Designing an antibody Fv against a pectinesterase inhibitor

The target is a pectinesterase inhibitor from Corchorus olitorius, or possibly one domain of it: MVCTQRYDNALYALNMTAIPAFDEKNYYEAYHAVSIAGHCATTCNDVCNEGGLTMFQQHNNEIYAFTSVVQSLLIKLVPADQL

The starting antibody Fv is: VH: QVQLTESGPGLVAPSQSLSITCTVSGFSLTDNEVHWVRQPPGKGLEWLVVIDYDDAKDYNSALKSRLSISKDNSKSQVFLKMNSLQTDDTAMYYCARLSREQYWGQGTTLTVSS VL: DIELTQSPATLSVTPGDSVSLSCRASQSIDFFLHWYQQKSHESPRLLIKYAKTLESGIPSRFSGSGSGTDFTLSINSVETEDFGMYFCQQNNGDEWTFGGGTKLEIK

Structure prediction before any mutation:
Amino acid sequence: MVCTQRYDNALYALNMTAIPAFDEKNYYEAYHAVSIAGHCATTCNDVCNEGGLTMFQQHNNEIYAFTSVVQSLLIKLVPADQL
Amino acid sequence: QVQLTESGPGLVAPSQSLSITCTVSGFSLTDNEVHWVRQPPGKGLEWLVVIDYDDAKDYNSALKSRLSISKDNSKSQVFLKMNSLQTDDTAMYYCARLSREQYWGQGTTLTVSS
Amino acid sequence: DIELTQSPATLSVTPGDSVSLSCRASQSIDFFLHWYQQKSHESPRLLIKYAKTLESGIPSRFSGSGSGTDFTLSINSVETEDFGMYFCQQNNGDEWTFGGGTKLEIK
């Protein structure tokens, strides 16, 4: 999967899945959708490094750091029985 | 206004090679991807290959050994080549930008026949 | 390789009927399933992205549902302009895969 497609999938997961799930207090689904977006960023780092392109690493690292912080906050809201 | 236009040979003999050009306008190949998709007559859609802005590529694994893709950013052209054509390669061939808003070319027909 | 199986192969209906089209994936693809319409002699047109999200300009009589392996496209009150081919497509893996299609035709 090329990075243009990964970025589109990540934006959808955040804007159209994670945010609505959070607004409905479905914190497990919000957590899962944010995780999908974070994986897209780390996978694109691997592709860029293999092709010798390092200019996008900062953007990918920022996306991953942001999604990691959001996941850490969301996990505290997920009911323990959903883990 | 975004447009993609395919240009190909129309008729090719078996065992020969296909070369098709996609000419794009209204967007740049330096920040967009282009896909190739084919459709045999009366049949479904088959994804072939994508080339991304940075020349990263993914292929239909069943066809990868026969496919190549390249581009010329300054001419706004994407080139598809397929080797060792057989009659079941007869299809409509589309180029498309499939991220964000989707734009498809009108397609070009390839007939593989002696 | 992720296979998409569409059923039925053909639906014959009268305008005004409501219909559902099925797409089944050989393994979980989360919500990375998209629906296309193709009319005779036209390029495919995206209807629904990510299983449920209507593309801009698509009539609200179209809707999508499902996740994982089982997906449905629904058309509430079919109009004459809706007849044609419908394809599902996934992009959860490295390769894009299309289903075999469902033909929606007038009864």
């Amino acid at each position: 999967m090329v990075c243009t497609q990964r970025y589109d999938n990540a934006l959808y997961a955040l804007n159209m899945t994670a945010i609505p799930a959070f607004d409905e207090k479905n914190y497990y689904e919000a957590y899962h959708a944010v995780s999908i977006a974070g994986h897209c960023a780390t996978t694109c780092n691997d592709v860029c490094n293999e092709g010798g392109l390092t200019m996008f690493q900062q953007h990918n690292n920022e996306i991953y750091a942001f999604t990691s912080v959001v996941q850490s906050l969301l996990i505290k809201l997920v009911p323990a029985d959903q883990l | 206004q975004v447009q993609l236009t395919e240009s190909g040979p129309g008729l090719v003999a078996p065992s020969q090679s296909l070369s098709i050009t996609c000419t794009v306008s209204g967007f740049s190949l330096t920040d967009n991807e282009v896909h190739w998709v084919r459709q045999p007559p009366g049949k479904g859609l088959e994804w072939l290959v994508v080339i991304d802005y940075d020349d990263a590529k993914d292929y239909n694994s069943a066809l990868k050994s026969r496919l190549s893709i390249s581009k010329d950013n300054s001419k706004s052209q994407v080139f598809l080549k397929m080797n060792s054509l057989q009659t079941d390669d007869t299809a409509m061939y589309y180029c498309a930008r499939l991220s964000r808003e989707q734009y498809w070319g009108q397609g070009t027909t390839l007939t593989v026949s002696s | 390789d992720i296979e998409l199986t569409q059923s039925p192969a053909t639906l014959s209906v009268t305008p005004g009927d409501s219909v559902s089209l099925s797409c089944r994936a050989s393994q979980s693809i989360d919500f990375f399933l998209h629906w296309y319409q193709q009319k005779s002699h036209e390029s495919p047109r995206l209807l629904i992205k990510y299983a449920k999200t209507l593309e801009s300009g698509i009539p609200s009589r179209f809707s999508g549902s499902g996740s994982g392996t089982d997906f449905t496209l629904s058309i509430n009150s079919v109009e004459t302009e809706d007849f044609g081919m419908y394809f599902c497509q996934q992009n959860n893996g490295d390769e894009w895969t299309f289903g075999g299609g469902t033909k929606l035709e007038i009864k």

The site comprises the target's first few residues, the helical stretch running on to Thr17, and patches around Ile36 and Phe56. Initially, the antibody's heavy chain (HC) meets Met1 through Thr4, Asp8, Leu53 and Phe56, while its light chain (LC) mainly covers Gln5, Arg6, Asn9, Tyr12 and Ile36. Antibody residues carry the label HC or LC, unlabelled residues belong to the target, and numbering is sequential along each chain. All structures and binding effects described here are predictions, not experimental findings.

Trial 1 combines HC S99A and LC N91H, and predicted affinity turns out about unchanged. In CDR-H3, alanine only grazes Thr4 and Asp8, as serine does. In CDR-L3, the histidine hydrogen-bonds to Asn9 as well as Gln5, but hydrogen bonds to Met1 and Gln5 disappear elsewhere, which may cancel the benefit. The starting design is retained.

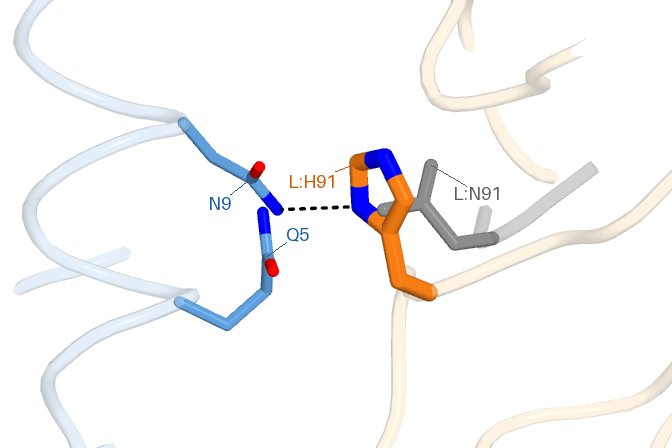
LC N91H beside target Gln5 and Asn9, with the old side chain in gray, the new one in orange and target residues in blue. Dashes in these pictures mark polar contacts in a single prediction; the text goes by what most predictions agree on, which may be fewer bonds.

Trial 2 makes the replacement HC Y53I, with which the target should be held more tightly, according to the prediction. At this CDR-H2 position tyrosine rests against Phe56, whereas isoleucine also reaches Thr4 and Met55. Neighbouring HC Asp54 moves its contact from Leu53 to Met55 and Phe56. A compact, branched hydrophobic group seems to fit this largely nonpolar patch well enough to outweigh hydrogen bonds lost elsewhere. This becomes the best design so far.

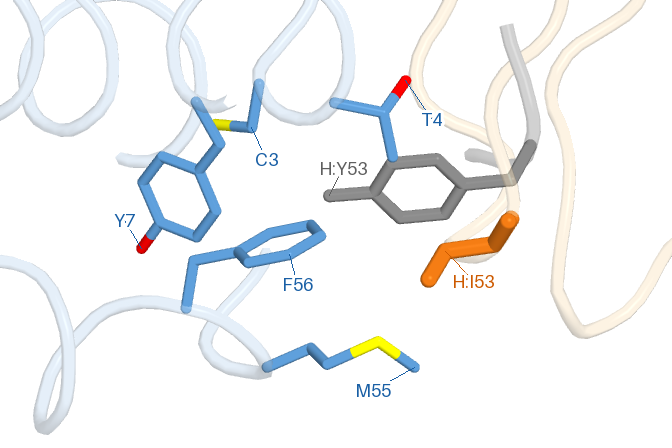
HC Y53I with target Cys3, Thr4, Tyr7, Met55 and Phe56.

Trial 3 introduces LC F32L, with little predicted consequence for complex formation. In CDR-L1, leucine preserves the phenylalanine's contact with Asn9 but gives up Ile36, suggesting that this particular contact with Ile36 is dispensable. The replacement is not kept.

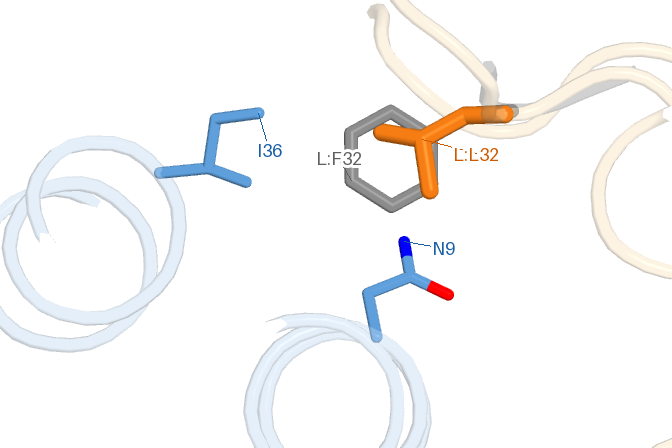
LC F32L with target Asn9 and Ile36.

In trial 4, LC Y50D weakens predicted binding. The CDR-L2 tyrosine lies against Asn9 and Tyr12 and hydrogen-bonds to Asn9 and the Asp8 backbone. The much shorter aspartate reaches only Tyr12. A new salt bridge from LC Lys49 to Asp8 apparently cannot make up for the missing ring and hydroxyl, and the tyrosine stays.

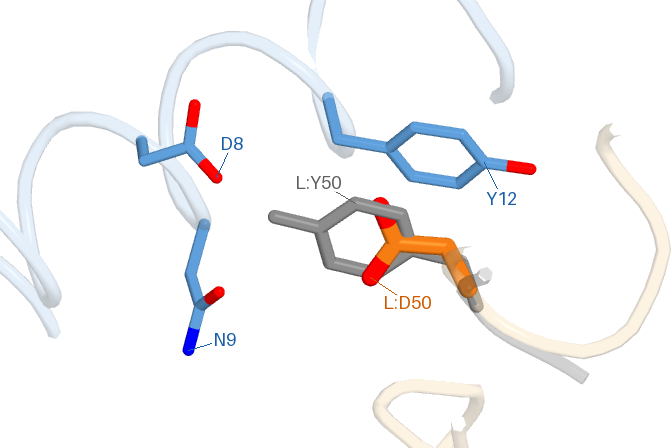
LC Y50D with target Asp8, Asn9 and Tyr12.

Trial 5 pairs HC E33Y with LC T53M, and computed affinity comes out lower. In CDR-H1, glutamate's hydrogen bond to Gln5 gives way to a tyrosine that touches Thr4 and Gln5 and bonds to Asp8. In CDR-L2, methionine contacts Tyr12 and Met16 but lacks threonine's hydrogen bond to Tyr12. The original polar pairings may be worth more than added bulk, although neither replacement is tested alone. Both are dropped.

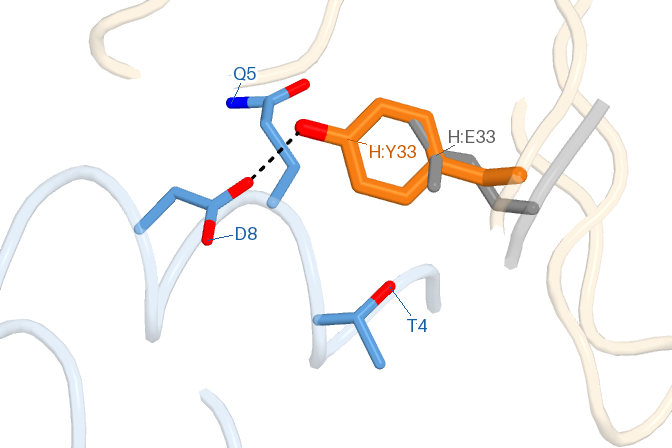
HC E33Y with target Thr4, Gln5 and Asp8.

Trial 6 brings in HC D58E and HC S99R, and with them the target is expected to be held more tightly. In CDR-H2, glutamate lies against Met1, where aspartate made a backbone hydrogen bond. In CDR-H3, serine scarcely reaches Gln5 and Asp8, but the long, positively charged arginine forms a salt bridge with Asp8. That pairing may help, but its contribution cannot be separated from the glutamate's. Both replacements enter the best design so far.

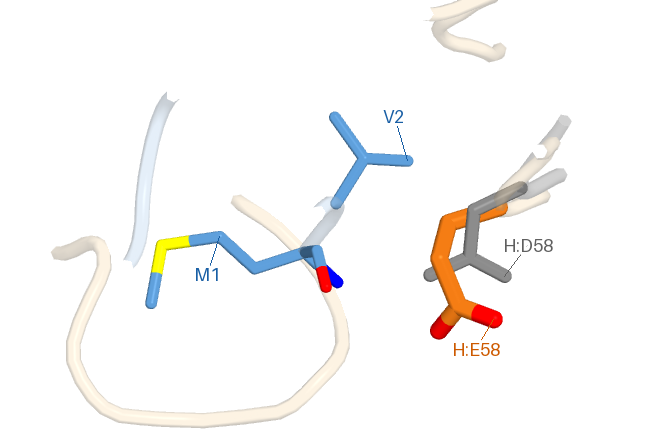
HC D58E with target Met1 and Val2.

Trial 7 tests LC D30F, which makes essentially no difference to modelled complex formation. The CDR-L1 aspartate already touches Ile36, and phenylalanine adds His32. This modest extension of the contact surface appears to bring little by itself, and it is not carried forward.

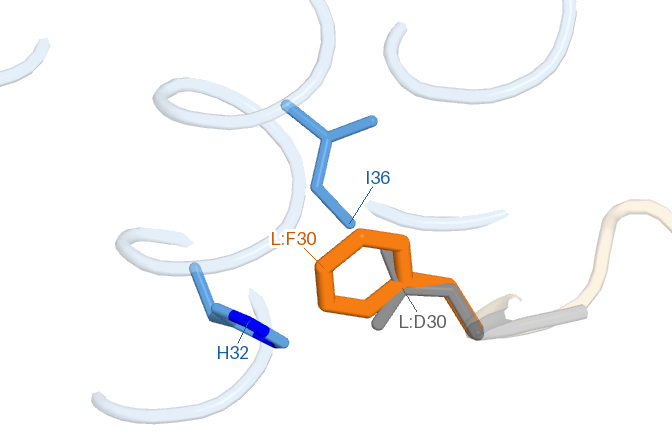
LC D30F with target His32 and Ile36.

In trial 8, HC R99F with LC F32P is predicted to weaken binding. HC Phe99 sits against Thr4 and Asp8 but cannot form arginine's salt bridge. LC Pro32 loses the former ring's contact with Ile36 and only brushes Asn9, and proline may also constrain the loop. Either replacement could be responsible, and neither is kept.

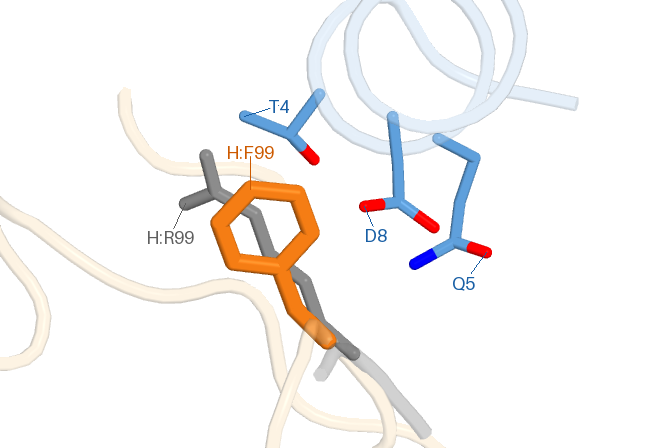
HC R99F with target Thr4, Gln5 and Asp8.

Trial 9 joins LC D30F to LC N91S, and predicted affinity remains about the same. The phenylalanine again adds His32 to the contact with Ile36. Serine retains the backbone hydrogen bond to Asn9, which needs no particular side chain, but loses asparagine's contact with Met1. HC Glu33 also loses its bond to Gln5. Gains and losses may balance, and the pair is set aside.

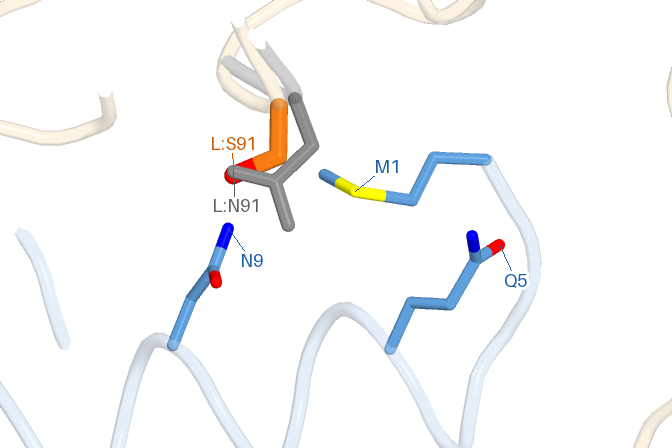
LC N91S with target Met1, Gln5 and Asn9.

Trial 10 combines LC D30F with LC F31T, and the antibody is predicted to grip the target more tightly. LC Phe31 had covered Tyr12, Ala13, Thr17 and Ile36, whereas threonine merely skims Tyr12. LC Phe30, replacing an aspartate that touched only Ile36, now spreads across Thr17, His32, Ala33 and Ile36. LC Asn91 also gains hydrogen bonds to Gln5 and Asn9. Since LC D30F alone is neutral, the smaller neighbour probably gives the new ring room to settle against the helices. Whether LC F31T would help alone is unknown. Both join the best design so far.

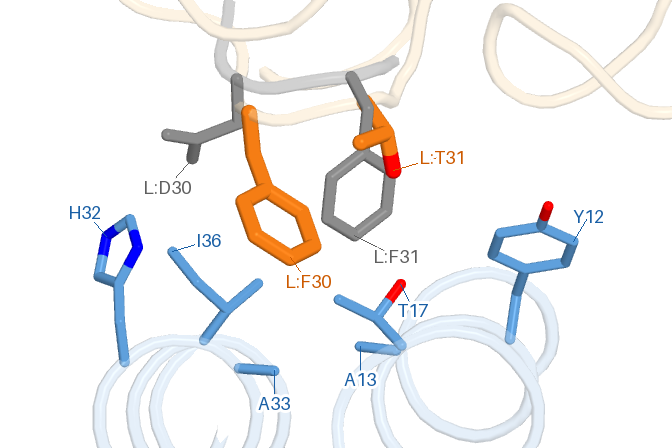
LC D30F and LC F31T with target Tyr12, Ala13, Thr17, His32, Ala33 and Ile36.

Trial 11 introduces HC D52H and LC T31Y, and the computed consequence for complex formation is a large loss. In CDR-H2, HC Asp52 hydrogen-bonds to the backbone of Cys3 and Thr4 and to the Thr4 side chain. Histidine abandons this network for Met1 and Val2, the antibody shifts on the target, and HC Ile53 leaves Thr4 and Met55. LC Tyr31 gains broad contact with Tyr12, Ala13, Thr17 and Ile36, but restores bulk beside LC Phe30. Loss of the aspartate anchor is a plausible cause, though crowding in CDR-L1 could contribute. Both are discarded.

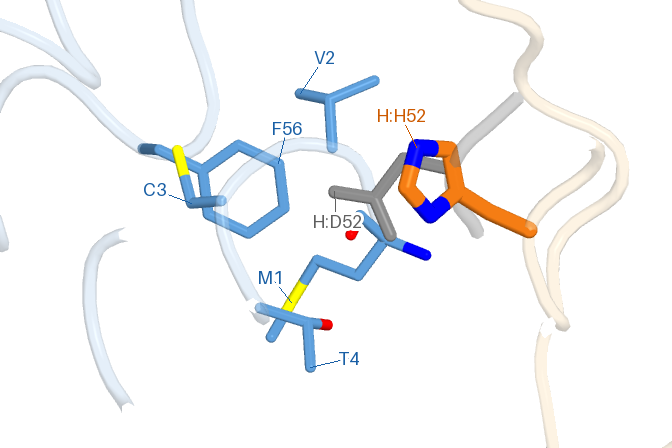
HC D52H with target Met1, Val2, Cys3, Thr4 and Phe56.

In trial 12, HC R99S with LC W96P has almost no effect on predicted binding. Serine gives up the salt bridge to Asp8. In CDR-L3, proline settles against Met1, which tryptophan hardly reached, while HC Glu58 gains hydrogen bonds to the backbone of Met1 and Val2. Either these contacts compensate or the salt bridge matters less than it appears to. The best design so far stands.

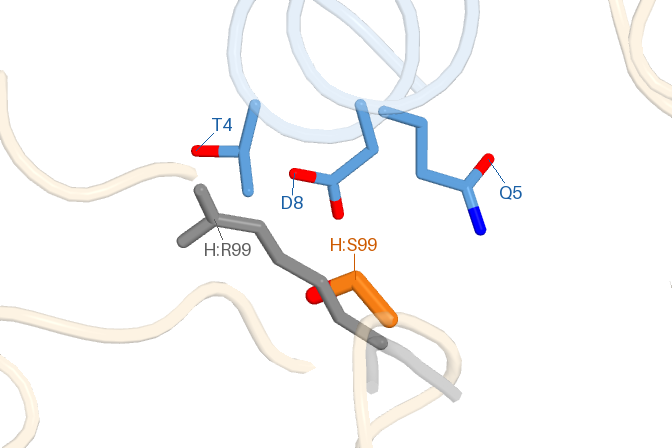
HC R99S with target Thr4, Gln5 and Asp8.

Trial 13 pairs HC R99K with LC Y50I, and predicted affinity turns out far lower. The complex cannot be modelled reliably, so there are no new contacts to explain the result. Lysine preserves the positive charge, whereas isoleucine cannot supply tyrosine's side-chain hydrogen bonding near Asp8 and Asn9. Together with trial 4, this casts suspicion on the loss of LC Tyr50 without isolating it. Neither replacement is kept.

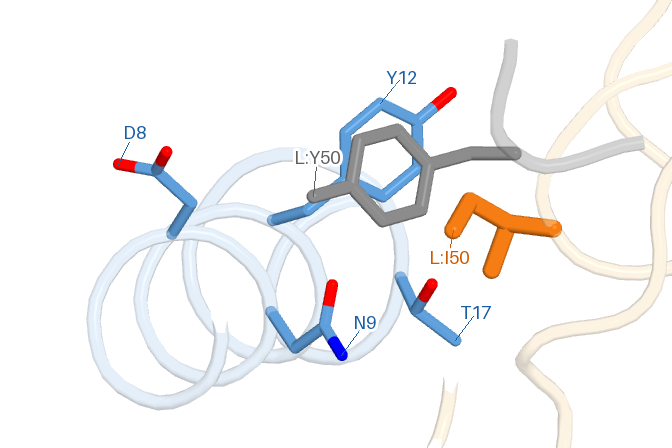
LC Y50I with target Asp8, Asn9, Tyr12 and Thr17.

Trial 14 makes HC I53F and HC D54N; should they be adopted, the target is expected to be held more weakly. Both previous residues touch Met55 and Phe56, but phenylalanine retains only Thr4 and asparagine just grazes Met55. Adjacent HC Asp52 also loses its bonds to the target backbone. The pair seems to disturb the seating of CDR-H2, whether through bulk or lost charge, and is rejected.

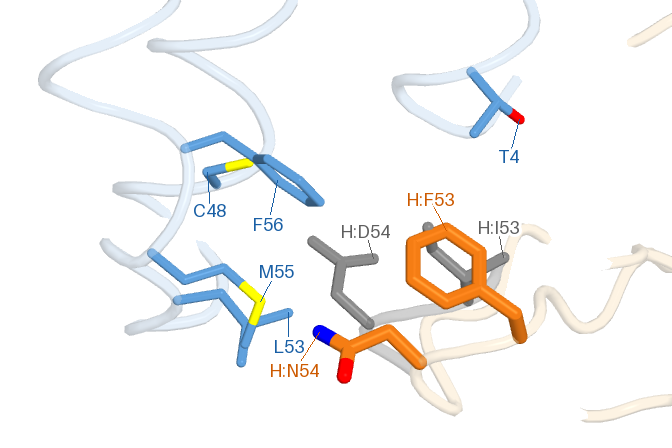
HC I53F and HC D54N with target Thr4, Cys48, Leu53, Met55 and Phe56.

Trial 15 combines HC R99Y and LC G93E, at a predicted cost to complex formation. Tyrosine still touches Asp8 but loses the salt bridge and the contact with Thr4. In CDR-L3, glutamate replaces a glycine that scarcely meets the target, bonding to His39 and, through its backbone, to Arg6. These additions apparently fail to offset the aromatic replacement or the loss of glycine's flexibility. Both are dropped.

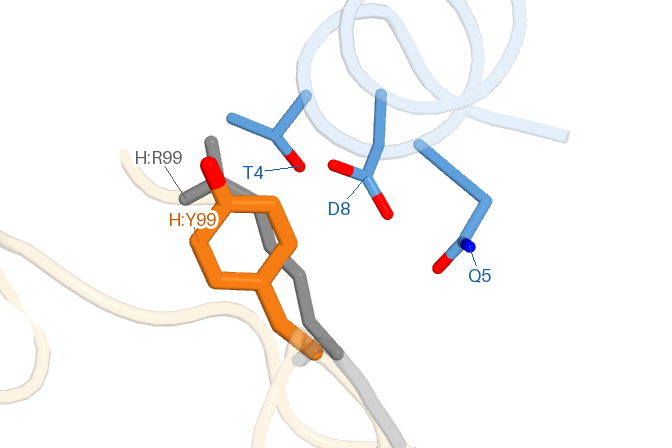
HC R99Y with target Thr4, Gln5 and Asp8.

The best design overall is that of trial 10, carrying HC Y53I, HC D58E, HC S99R, LC D30F and LC F31T. It is predicted to bind far better than the starting design, and its interface is modelled with confidence.

Its sequence is: VH: QVQLTESGPGLVAPSQSLSITCTVSGFSLTDNEVHWVRQPPGKGLEWLVVIDIDDAKEYNSALKSRLSISKDNSKSQVFLKMNSLQTDDTAMYYCARLRREQYWGQGTTLTVSS VL: DIELTQSPATLSVTPGDSVSLSCRASQSIFTFLHWYQQKSHESPRLLIKYAKTLESGIPSRFSGSGSGTDFTLSINSVETEDFGMYFCQQNNGDEWTFGGGTKLEIK

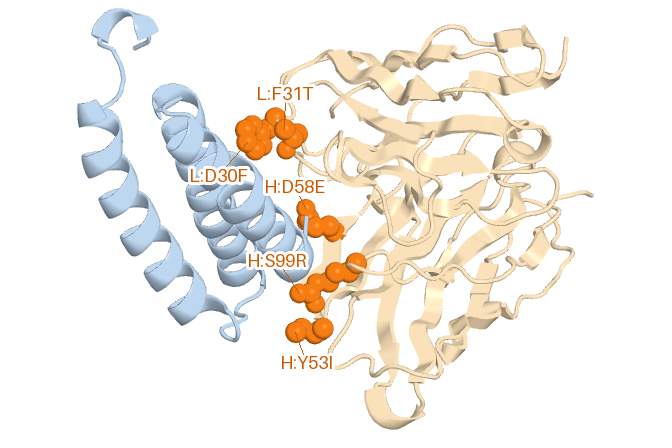
The whole final complex, with the target in pale blue, the antibody in pale orange and side chains that differ from the start as orange spheres.

On the heavy chain, the predictions favor a short hydrogen-bond acceptor, HC Asp52, against Cys3 and Thr4, followed by the branched hydrophobic HC Ile53 and its neighbour HC Asp54 against Met55 and Phe56. They also favor HC Glu58 beside Met1 together with HC Arg99 beside Asp8, although serine can stand in for the arginine when accompanied by LC Pro96. On the light chain, they favor the ring and hydroxyl of LC Tyr50 at Asp8, Asn9 and Tyr12, and the aromatic LC Phe30 with a small neighbour, LC Thr31, over the patch around Ile36. HC Glu33, LC Thr53, LC Asn91 and LC Asp94 supply polar partners for Gln5, Tyr12, Asn9 and Arg6, respectively.

The clearest thing to avoid is removing LC Tyr50. Evidence from paired replacements also argues against aromatic residues at HC positions 33, 52, 53 and 99, and against restoring bulk beside LC Phe30. Overall, the predictions favor side chains that fit the nonpolar patches while leaving the central hydrogen bonds intact, and extra contact alone is not enough.